Replacing residues in a nanobody that faces a DUF5655 domain-containing protein

The target is a DUF5655 domain-containing protein from the Terrabacteria group.

Target sequence: MDEKTIFFEKMTEMTGKKEPEIRKIYLDSKLEKHSDIRTLFMNQLGLSYGYANTLAHYMMKTDGVSLAEGKTMNQVLDEIYSGEKMKFRVIHDTIMKEIEKFGGFEIVPKKGYVSLKQKRQFAMIGPKTNSRMEIGINIKKSIQNPQFEEQPKGSMCQYLVKISQISELNNDVFKYLKEAYEESK

Starting nanobody, numbered in order along the chain rather than by an antibody scheme: QVQLQESGGGLVQAGDSLRLSCTTSGSGFIVGPGGWFRQAPGEEREFGASITSGGRTNYADSVKGRFTISRDNAKNTVYLQMNSLKAEDTAVYYCAALVYPRSNFYYASLYWGQGTQVTVSS

Predicted complex (target, then binder):
């Protein structure tokens, strides 16, 4: 059972509300700042600061409201996946859905990609060209799979995976993403 | 129950203009970026133009300066104004939209219209 699932089971125990109900409260609020959303959860769900802060983090960091520059996460992703690259947005969201099962993390928008981090970056995801996406993986162990292209020393990640279609997302990709996630704690 | 409905195609002469419309219908969603793609006979579907919900536009080089994409968010409608049409613009034009369910705005879904024929005679 992943950390996100465990956390929302705890939220249901504490609040009587399941994740979809909490998400509806968040979306209906139209709040965009993390601190305002945290305060909403403290007031409406009766949560302590710590639980409300983590809940706001989960509501925002995966596809929620970005606090940077007042944009929602969907607006940020729409800019990254703009033009011909809009077709890759579904693949991006599929990857994120699986990564969210690992637990909590920060999504840091960059020019043309998102950085995923805990204490350190563990992944980079973006549309590299009009014909493909790339997943960068920050991992210390050696990967013996030709799909994982080892990068030169000093690169922002140790391995790249090139994705042009959904079928190229396989168990090894998510296995090593999870290992990178665990190393970044 | 999201559906995209294109309209405005037809047969025109080279140099003429056409305006395509694409309306997204249904409930319980937010409409994100919209776009127009086209497919000539025997060719792969190619990008034409796109527009974000905030109005940022992108164009393929082949249509830049001749085509203008716009949107009316109140009507969930995206428009493609096609000016100075050429024979090589002859294709089936497909609208596309990314749609975010309000109940799960994590995950965009990509929807396509049925296509509308544009034929430009010389």
């Amino acid at each position: 059972m992943d950390e996100k699932t465990i956390f929302f089971e705890k939220m249901t125990e504490m609040t009587g509300k399941k994740e979809p109900e909490i998400r509806k409260i968040y979306l209906d609020s139209k709040l965009e700042k993390h601190s305002d959303i945290r305060t909403l959860f403290m007031n409406q769900l009766g949560l302590s600061y710590g639980y409300a802060n983590t809940l706001a983090h989960y509501m925002m960091k995966t596809d929620g409201v970005s606090l940077a520059e007042g944009k929602t996460m969907n607006q940020v992703l729409d800019e990254i996946y703009s033009g011909e690259k809009m077709k890759f947005r579904v693949i991006h969201d599929t990857i994120m859905k699986e990564i969210e099962k690992f637990g909590g993390f920060e999504i840091v928008p960059k020019k043309g990609y998102v950085s995923l981090k805990q204490k350190r970056q563990f992944a980079m995801i973006g549309p590299k060209t009009n014909s493909r996406m790339e997943i960068g993986i920050n991992i210390k162990k050696s990967i013996q799979n030709p799909q994982f292209e080892e990068q030169p020393k000093g690169s922002m990640c140790q391995y790249l995976v090139k994705i042009s279609q959904i079928s190229e997302l396989n168990n090894d990709v998510f296995k090593y993403l999870k290992e990178a996630y665990e190393e970044s704690k | 129950q999201v559906q995209l409905q294109e309209s405005g195609g037809g047969l025109v002469q080279a140099g003429d203009s056409l305006r395509l419309s694409c309306t997204t219908s249904g409930s319980g969603f937010i409409v994100g970026p919209g776009g127009w793609f086209r497919q000539a006979p025997g060719e792969e579907r190619e990008f034409g133009a796109s527009i974000t919900s905030g109005g940022r536009t992108n164009y393929a080089d082949s249509v830049k300066g001749r085509f203008t994409i716009s949107r009316d968010n109140a009507k969930n409608t995206v428009y493609l104004q096609m000016n100075s049409l050429k024979a090589e613009d002859t294709a089936v034009y497909y609208c596309a939209a990314l749609v975010y369910p309000r109940s799960n705005f994590y995950y965009a879904s990509l929807y396509w219209g049925q296509g509308t024929q544009v034929t430009v005679s010389s």

Every structure and every binding effect described here is a computed prediction, and none was checked by experimental measurement.

The first variant is G35Y + Y100F, compared with the starting nanobody as the baseline. Its predicted interface with the target is likely much worse than the baseline's, so the baseline stays. Binder G35, in CDR1, only grazes the target's M86. Binder Y100, in CDR3, does far more: it packs against the target's N74 and R89 and hydrogen-bonds to D78 and R89. The model settles on no reliable pose for the variant, so there are no new contacts to read. Phenylalanine lacks tyrosine's hydroxyl, which may cost some of that polar bonding, but the added bulk at 35 could matter as well.

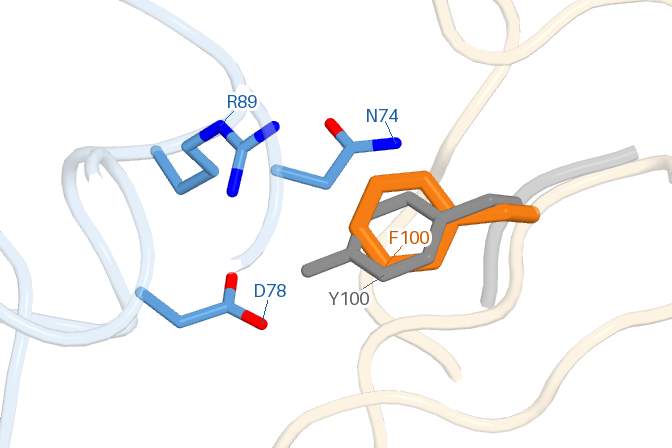
Close-up of Y100F, with the variant laid onto the earlier design's pose, showing the old side chain in gray, the new one in orange and the target's N74, D78 and R89 in blue. Dashes in these pictures mark polar contacts in a single prediction; the text follows the consensus of the predictions, so the two can differ.

The next variant is P33H + N58L + L98V + A108R. All told, it is predicted to bind the target far more weakly, and the baseline is kept. In the baseline, binder P33 in CDR1 packs on the target's D78, N58 in CDR2 on G83, and L98 in CDR3 on M86 and R89, while the backbone of A108, also in CDR3, hydrogen-bonds to D93. The variant has no dependable pose. Valine is smaller than leucine and may fill the space beside M86 less well, but four replacements made together cannot be told apart.

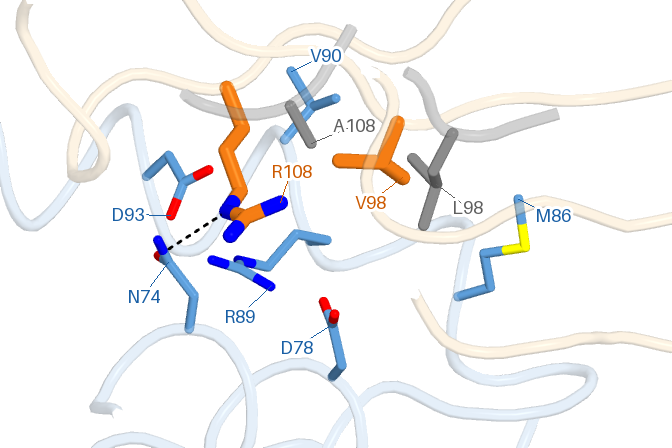
Close-up of L98V and A108R, with the target's N74, D78, M86, R89, V90 and D93.

Now P33F + Y106F. With these replacements, the target is expected to be bound much worse than by the baseline, which remains in place. Binder P33 packs on the target's D78, and binder Y106, in CDR3, makes only light contact with T62, R89 and D93. Again the model gives no trustworthy pose. The baseline's modest contacts at these two positions do not explain so large a drop.

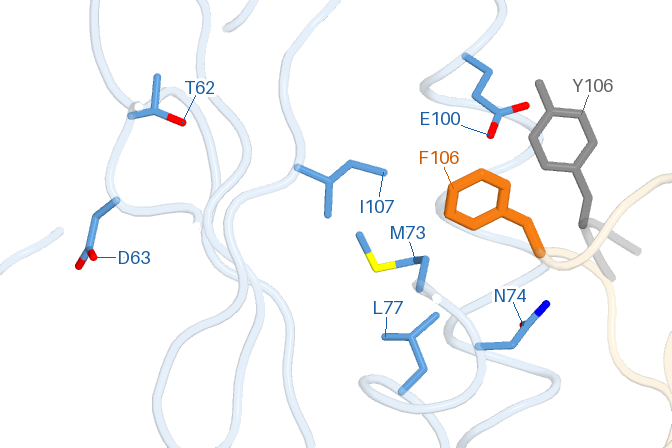
Close-up of Y106F, with the target's T62, D63, M73, N74, L77, E100 and I107.

The variant R102D + Y106L changes two CDR3 positions. Relative to the baseline, it is predicted to leave complex formation about the same, and it is not carried forward. Binder R102 hardly meets the target's L27, whereas D102 packs on and hydrogen-bonds to Y51. Binder L106 packs on the target's Y49, G50 and M73, and its backbone hydrogen-bonds to R89. The unchanged binder N104 also picks up contacts with F7, Y51 and T54. More contacts, then, do not guarantee a better prediction, and these do not show what offsets them.

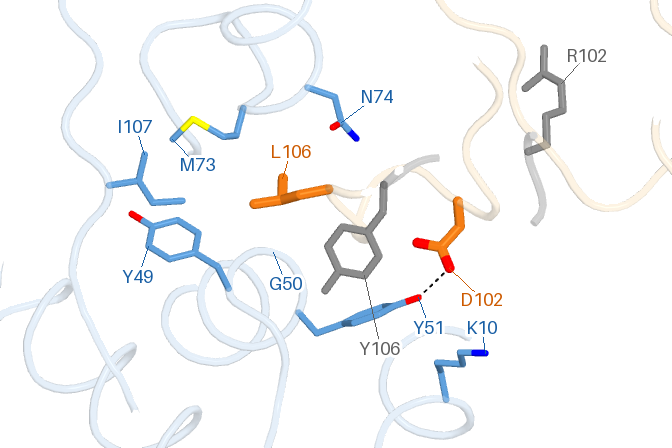
Close-up of R102D and Y106L, with the target's K10, Y49, G50, Y51, M73, N74 and I107.

In S50L + Y106W, one replacement is in CDR2 and the other in CDR3. Within the binding region, the pair is predicted to disfavor binding, so the baseline stands. The side chain of binder S50 hydrogen-bonds to the backbone of the target's G83. L50 packs on S82, G83 and M86 instead, and W106 packs on M73. Elsewhere, binder Y100 loses its hydrogen bond to R89 and Y107 its packing on D93. Leucine's side chain cannot hydrogen-bond as serine's does, which may be part of the cost.

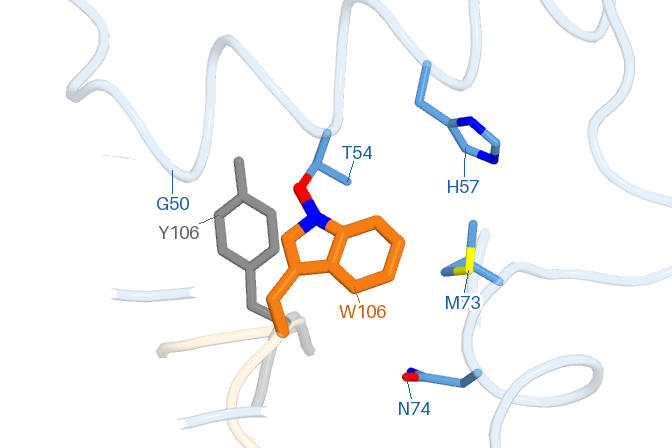
Close-up of Y106W, with the old binder laid onto the new pose, beside the target's G50, T54, H57, M73 and N74.

The variant N58H + L98D comes next. Its modelled interface is likely worse than the baseline's, and neither replacement is kept. Binder H58 still packs on the target's G83, as N58 did. D98 keeps contact with R89 but loses M86, while binder I30 and F105 both gain packing on I6. Aspartate's negative charge is compatible with the target's R89, but it offers nothing oily to M86, a plausible reason for the loss.

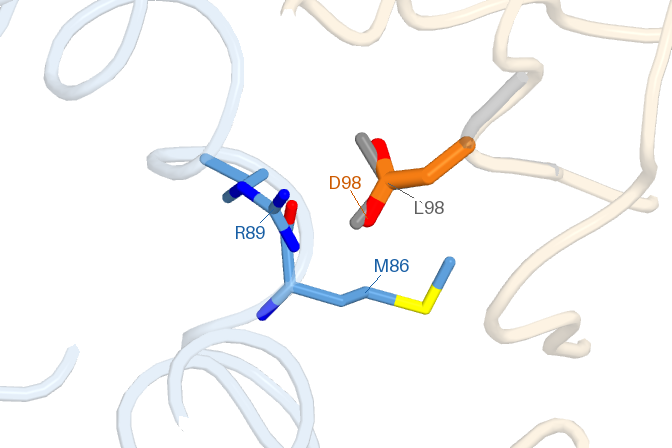
Close-up of L98D, with the old binder laid onto the new pose, beside the target's M86 and R89.

With G32F + S103D, a CDR1 glycine becomes aromatic and a CDR3 serine becomes acidic. All told, this variant is predicted to bind the target much more weakly, and the baseline is unchanged. Binder G32 has no steady contact, and F32 merely brushes the target's D78. S103 lightly touches R23, whereas D103 packs on Y51 and forms a backbone-to-backbone hydrogen bond with it. Binder T52 even gains packing on D78 and E79 and a hydrogen bond to E79. The contacts look richer, so they do not explain the result.

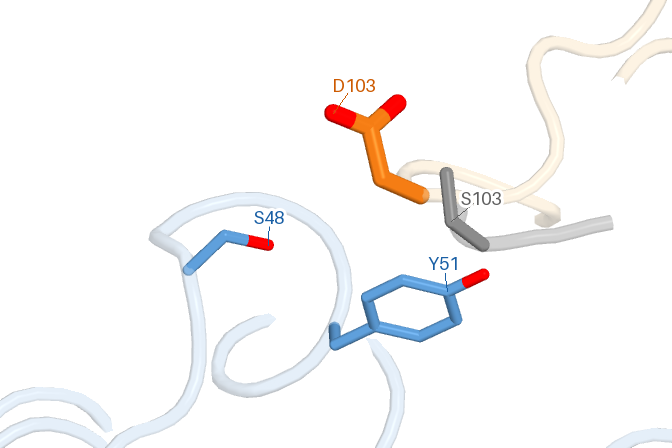
Close-up of S103D, with the old binder laid onto the new pose, beside the target's S48 and Y51.

L110T is a single replacement near the end of CDR3. Following it, the target is expected to be bound much worse than by the baseline, which stays. Binder L110 touches the target's M86, K87 and V90 only lightly, and the variant has no reliable pose. Threonine is smaller and more polar than leucine, so it probably suits oily M86 and V90 less well.

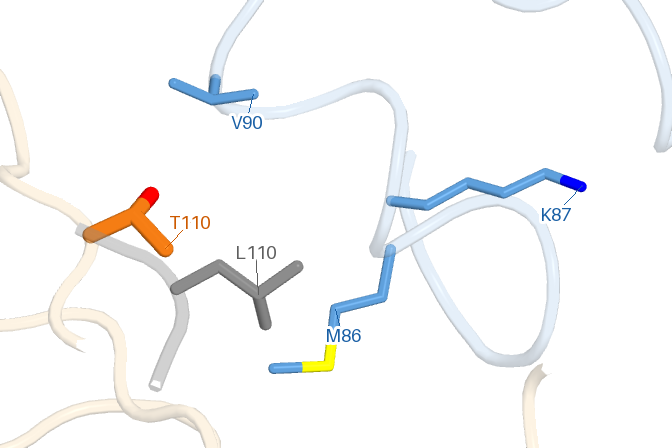
Close-up of L110T, with the target's M86, K87 and V90.

Four CDR3 positions change in Y100S + F105Y + Y107W + A108N. Relative to the baseline, this variant is predicted to disfavor complex formation, and it is set aside. The whole pose shifts. Binder S100 has no steady contact where Y100 had packing and hydrogen bonds. Y105 packs on the target's N74 in place of F105's backbone hydrogen bond to it. W107 only grazes D93, giving up the packing on K97 and the hydrogen bond to E100, and N108 just touches V90 in place of A108's backbone bond to D93. Binder Y106 gains M96, but R56 loses its salt bridge with E79. Serine is too small to replace tyrosine's broad contact, though the shift blurs any single cause.

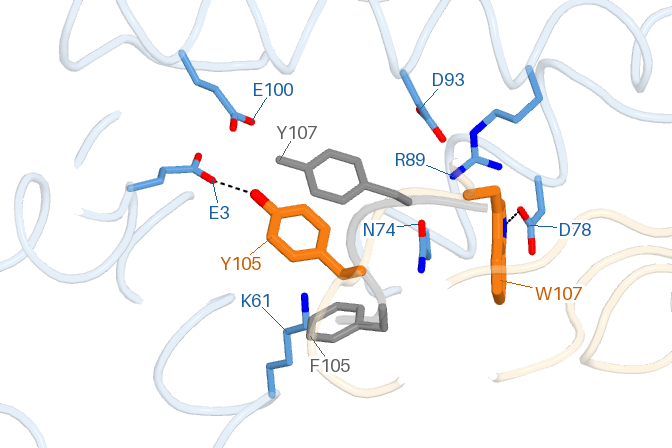
Close-up of F105Y and Y107W, with the target's E3, K61, N74, D78, R89, D93 and E100.

The variant R56S + N58D + F105G + A108V spans CDR2 and CDR3. Within the binding region, the set is predicted to have a roughly neutral influence, so it is not adopted. Binder R56 packs on the target's E79 and forms a salt bridge with it, while S56 barely reaches it. D58 still packs on G83, G105 makes no steady contact, and V108 packs on R89 instead of making A108's backbone hydrogen bond to D93. Serine carries no charge to pair with E79, yet the contacts do not show what makes up for the loss.

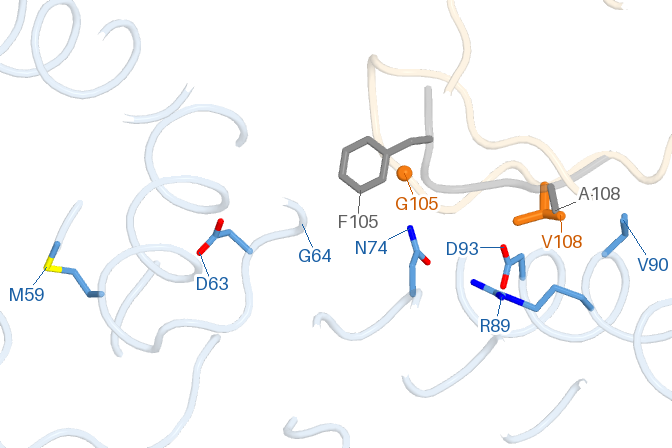
Close-up of F105G and A108V, with the target's M59, D63, G64, N74, R89, V90 and D93.

T52Y is a lone replacement in CDR2. Its predicted interface is likely much worse than the baseline's, and T52 stays. In the baseline, binder T52 lightly touches the target's D78 and E79; no dependable pose emerges with Y52. Tyrosine is much larger than threonine, so crowding is a reasonable guess.

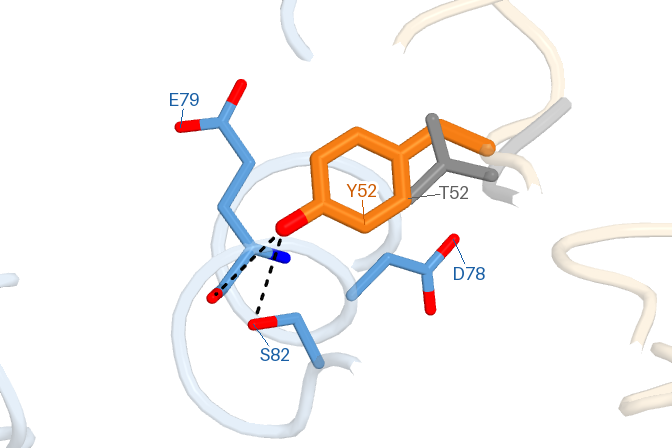
Close-up of T52Y, with the target's D78, E79 and S82.

In Y106K + A108D, both replacements put charge into CDR3. All told, the variant is predicted to bind the target far more weakly, and the baseline holds. Binder Y106 lightly meets the target's T62, R89 and D93, and the backbone of A108 hydrogen-bonds to D93. The variant's pose is unresolved. D108 would bring a negative charge near D93, also negative, so repulsion may contribute, though K106 cannot be ruled out.

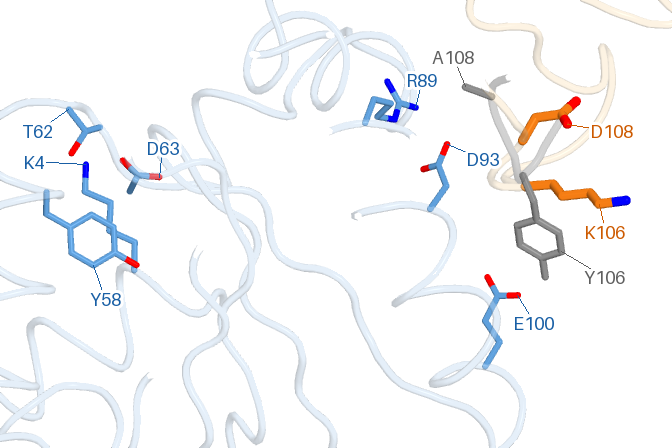
Close-up of Y106K and A108D, with the target's K4, Y58, T62, D63, R89, D93 and E100.

The variant G34Y + Y106L pairs a CDR1 position with a CDR3 one. Following these replacements, the target is expected to be bound better than by the baseline, so both are carried forward. Binder Y34 grazes the target's M86 much as G34 did, while L106 now packs on Y51. Oily leucine is a fair partner for an aromatic ring, but the visible change is small and the gain cannot be assigned to either replacement.

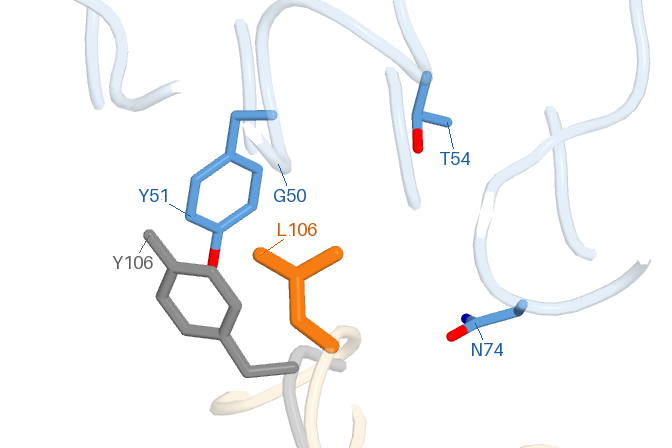
Close-up of Y106L, with the old binder laid onto the new pose, beside the target's G50, Y51, T54 and N74.

From this new baseline comes N58S + S103G + N104S + F105Y. Relative to the baseline, it is predicted to favor complex formation, and all four replacements are kept. The pose shifts again. Binder S58 and G103 make no steady contact, but the backbone of S104 hydrogen-bonds to the target's N74. F105 had packed on E3 and F7, with its own backbone bond to N74; Y105 packs on M73 and I107. Binder T52 gains packing on and a hydrogen bond to E79, and L106 gains D93, while Y100 loses R89 and Y107 its packing on D93. Tyrosine's aromatic ring suits oily M73 and I107, which may help, but the four are not separated.

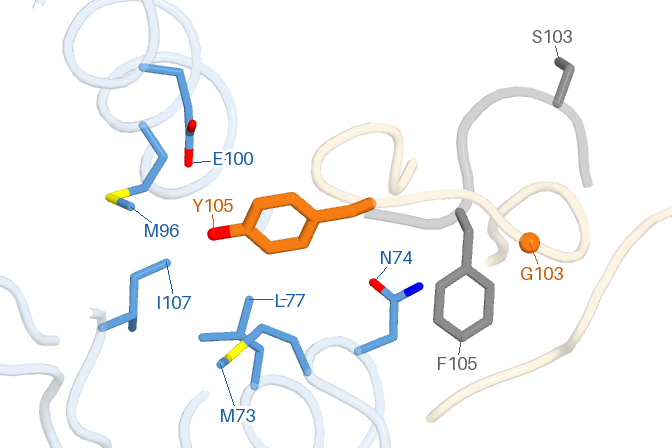
Close-up of S103G and F105Y, with the old binder laid onto the new pose, beside the target's M73, N74, L77, M96, E100 and I107.

A96G + Y105K changes two CDR3 residues. Within the binding region, the pair is predicted to strongly disfavor binding, and the baseline stays. Binder G96 grazes the target's M86 just as A96 did, but K105 has no steady contact where Y105 packed on M73 and I107. The pose shifts, and three contacts go: T52's hydrogen bond to E79, the S104 backbone's bond to N74 and L106's packing on D93. Charged lysine is a poor match for the oily pair, a likely but unisolated reason.

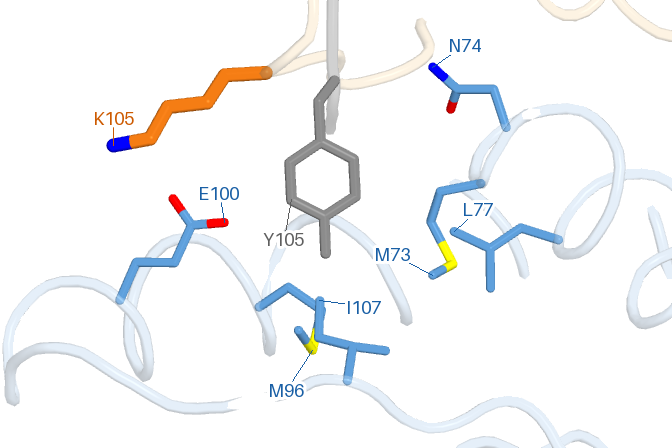
Close-up of Y105K, with the target's M73, N74, L77, M96, E100 and I107.

The variant P33Q + L106Y follows. Its predicted interface is likely about equal to the baseline's, so neither replacement is kept. Binder P33 packs on the target's D78 and M86; the side chain of Q33 hydrogen-bonds to the backbone of D78, Y81 and G83 and packs on S82 and M86. L106 packs on D93, M96 and K97, with a backbone hydrogen bond to K97, whereas Y106 packs on M96 and E100 and hydrogen-bonds to E100. Binder F37 gains M86 and Y107 a hydrogen bond to E100, while L110 loses K87. One position's gain may be cancelling the other's loss.

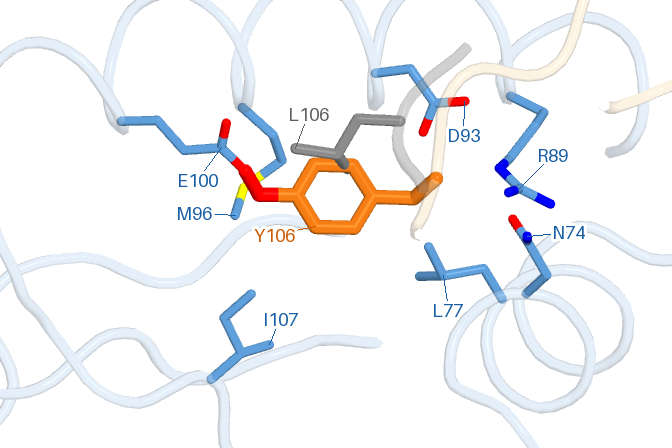
Close-up of L106Y, with the old binder laid onto the new pose, beside the target's N74, L77, R89, D93, M96, E100 and I107.

P33Q also stands alone as a variant. All told, it is predicted to bind the target more strongly than the baseline, and it is carried forward. Binder Q33 makes the same contacts as in the previous pair, and S50 gains packing on the target's G83, while L98 loses M86 and Y105 loses I107. Glutamine's polar side chain can hydrogen-bond where proline's cannot, the likely source of the gain. Comparing the two variants suggests that, beside Q33, leucine is the better choice at 106.

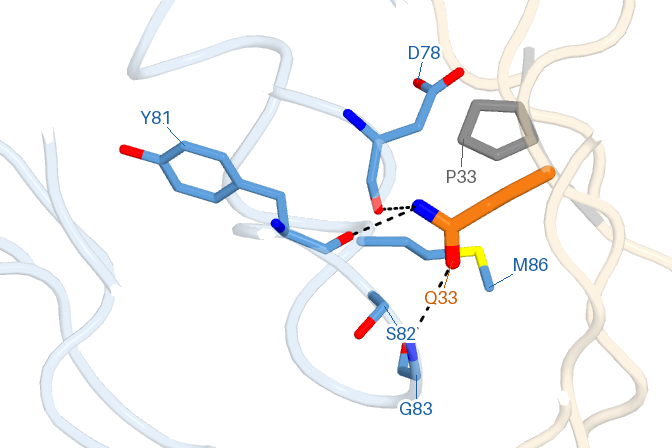
Close-up of P33Q, with the target's D78, Y81, S82, G83 and M86.

This last variant is the overall best, predicted to be far better than the starting nanobody. It carries P33Q, G34Y, N58S, S103G, N104S, F105Y and Y106L.

Final nanobody: QVQLQESGGGLVQAGDSLRLSCTTSGSGFIVGQYGWFRQAPGEEREFGASITSGGRTSYADSVKGRFTISRDNAKNTVYLQMNSLKAEDTAVYYCAALVYPRGSYLYASLYWGQGTQVTVSS

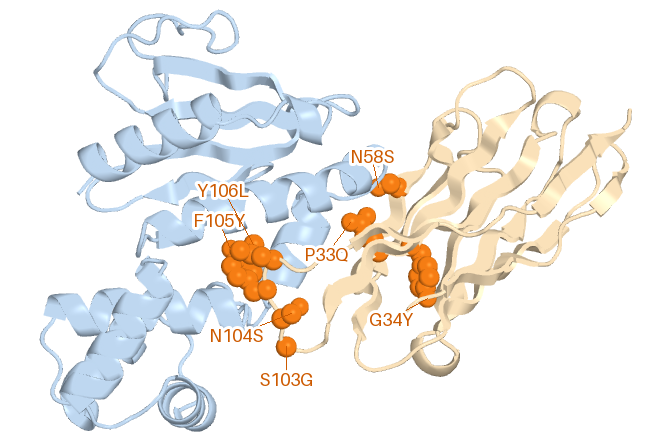
The whole final complex, with the target in pale blue, the binder in pale orange and the side chains that differ from the start as orange spheres.

What the predictions favor is a binder that meets this target's polar and oily patches with different side chains. Position 33 wants a polar chain that can hydrogen-bond to the backbone around the target's D78 to G83; glutamine is the clearest gain, because it was tested alone. Small, polar S50 and T52 serve the neighboring stretch, and tyrosine at 52 is best avoided. R56 pairs with E79, though a neutral variant without that salt bridge suggests it is not indispensable. Position 58 looks tolerant.

In CDR3, keep leucine at 98 and 110: threonine at 110 failed alone, while valine and aspartate at 98 fell only in company. Tyrosine at 100 is worth keeping for its contacts with N74 and D78, since both variants that replaced it were predicted worse. Position 105 favors an aromatic chain near M73 over lysine, and 106 favors leucine near M96, though only the comparison with tyrosine beside Q33 comes close to isolating it. Y107 and A108 both offer backbone hydrogen bonds to D93. At 108, small and uncharged alanine is the safe choice; valine was tolerated, while the variants with arginine, aspartate or asparagine all did worse, always alongside other replacements.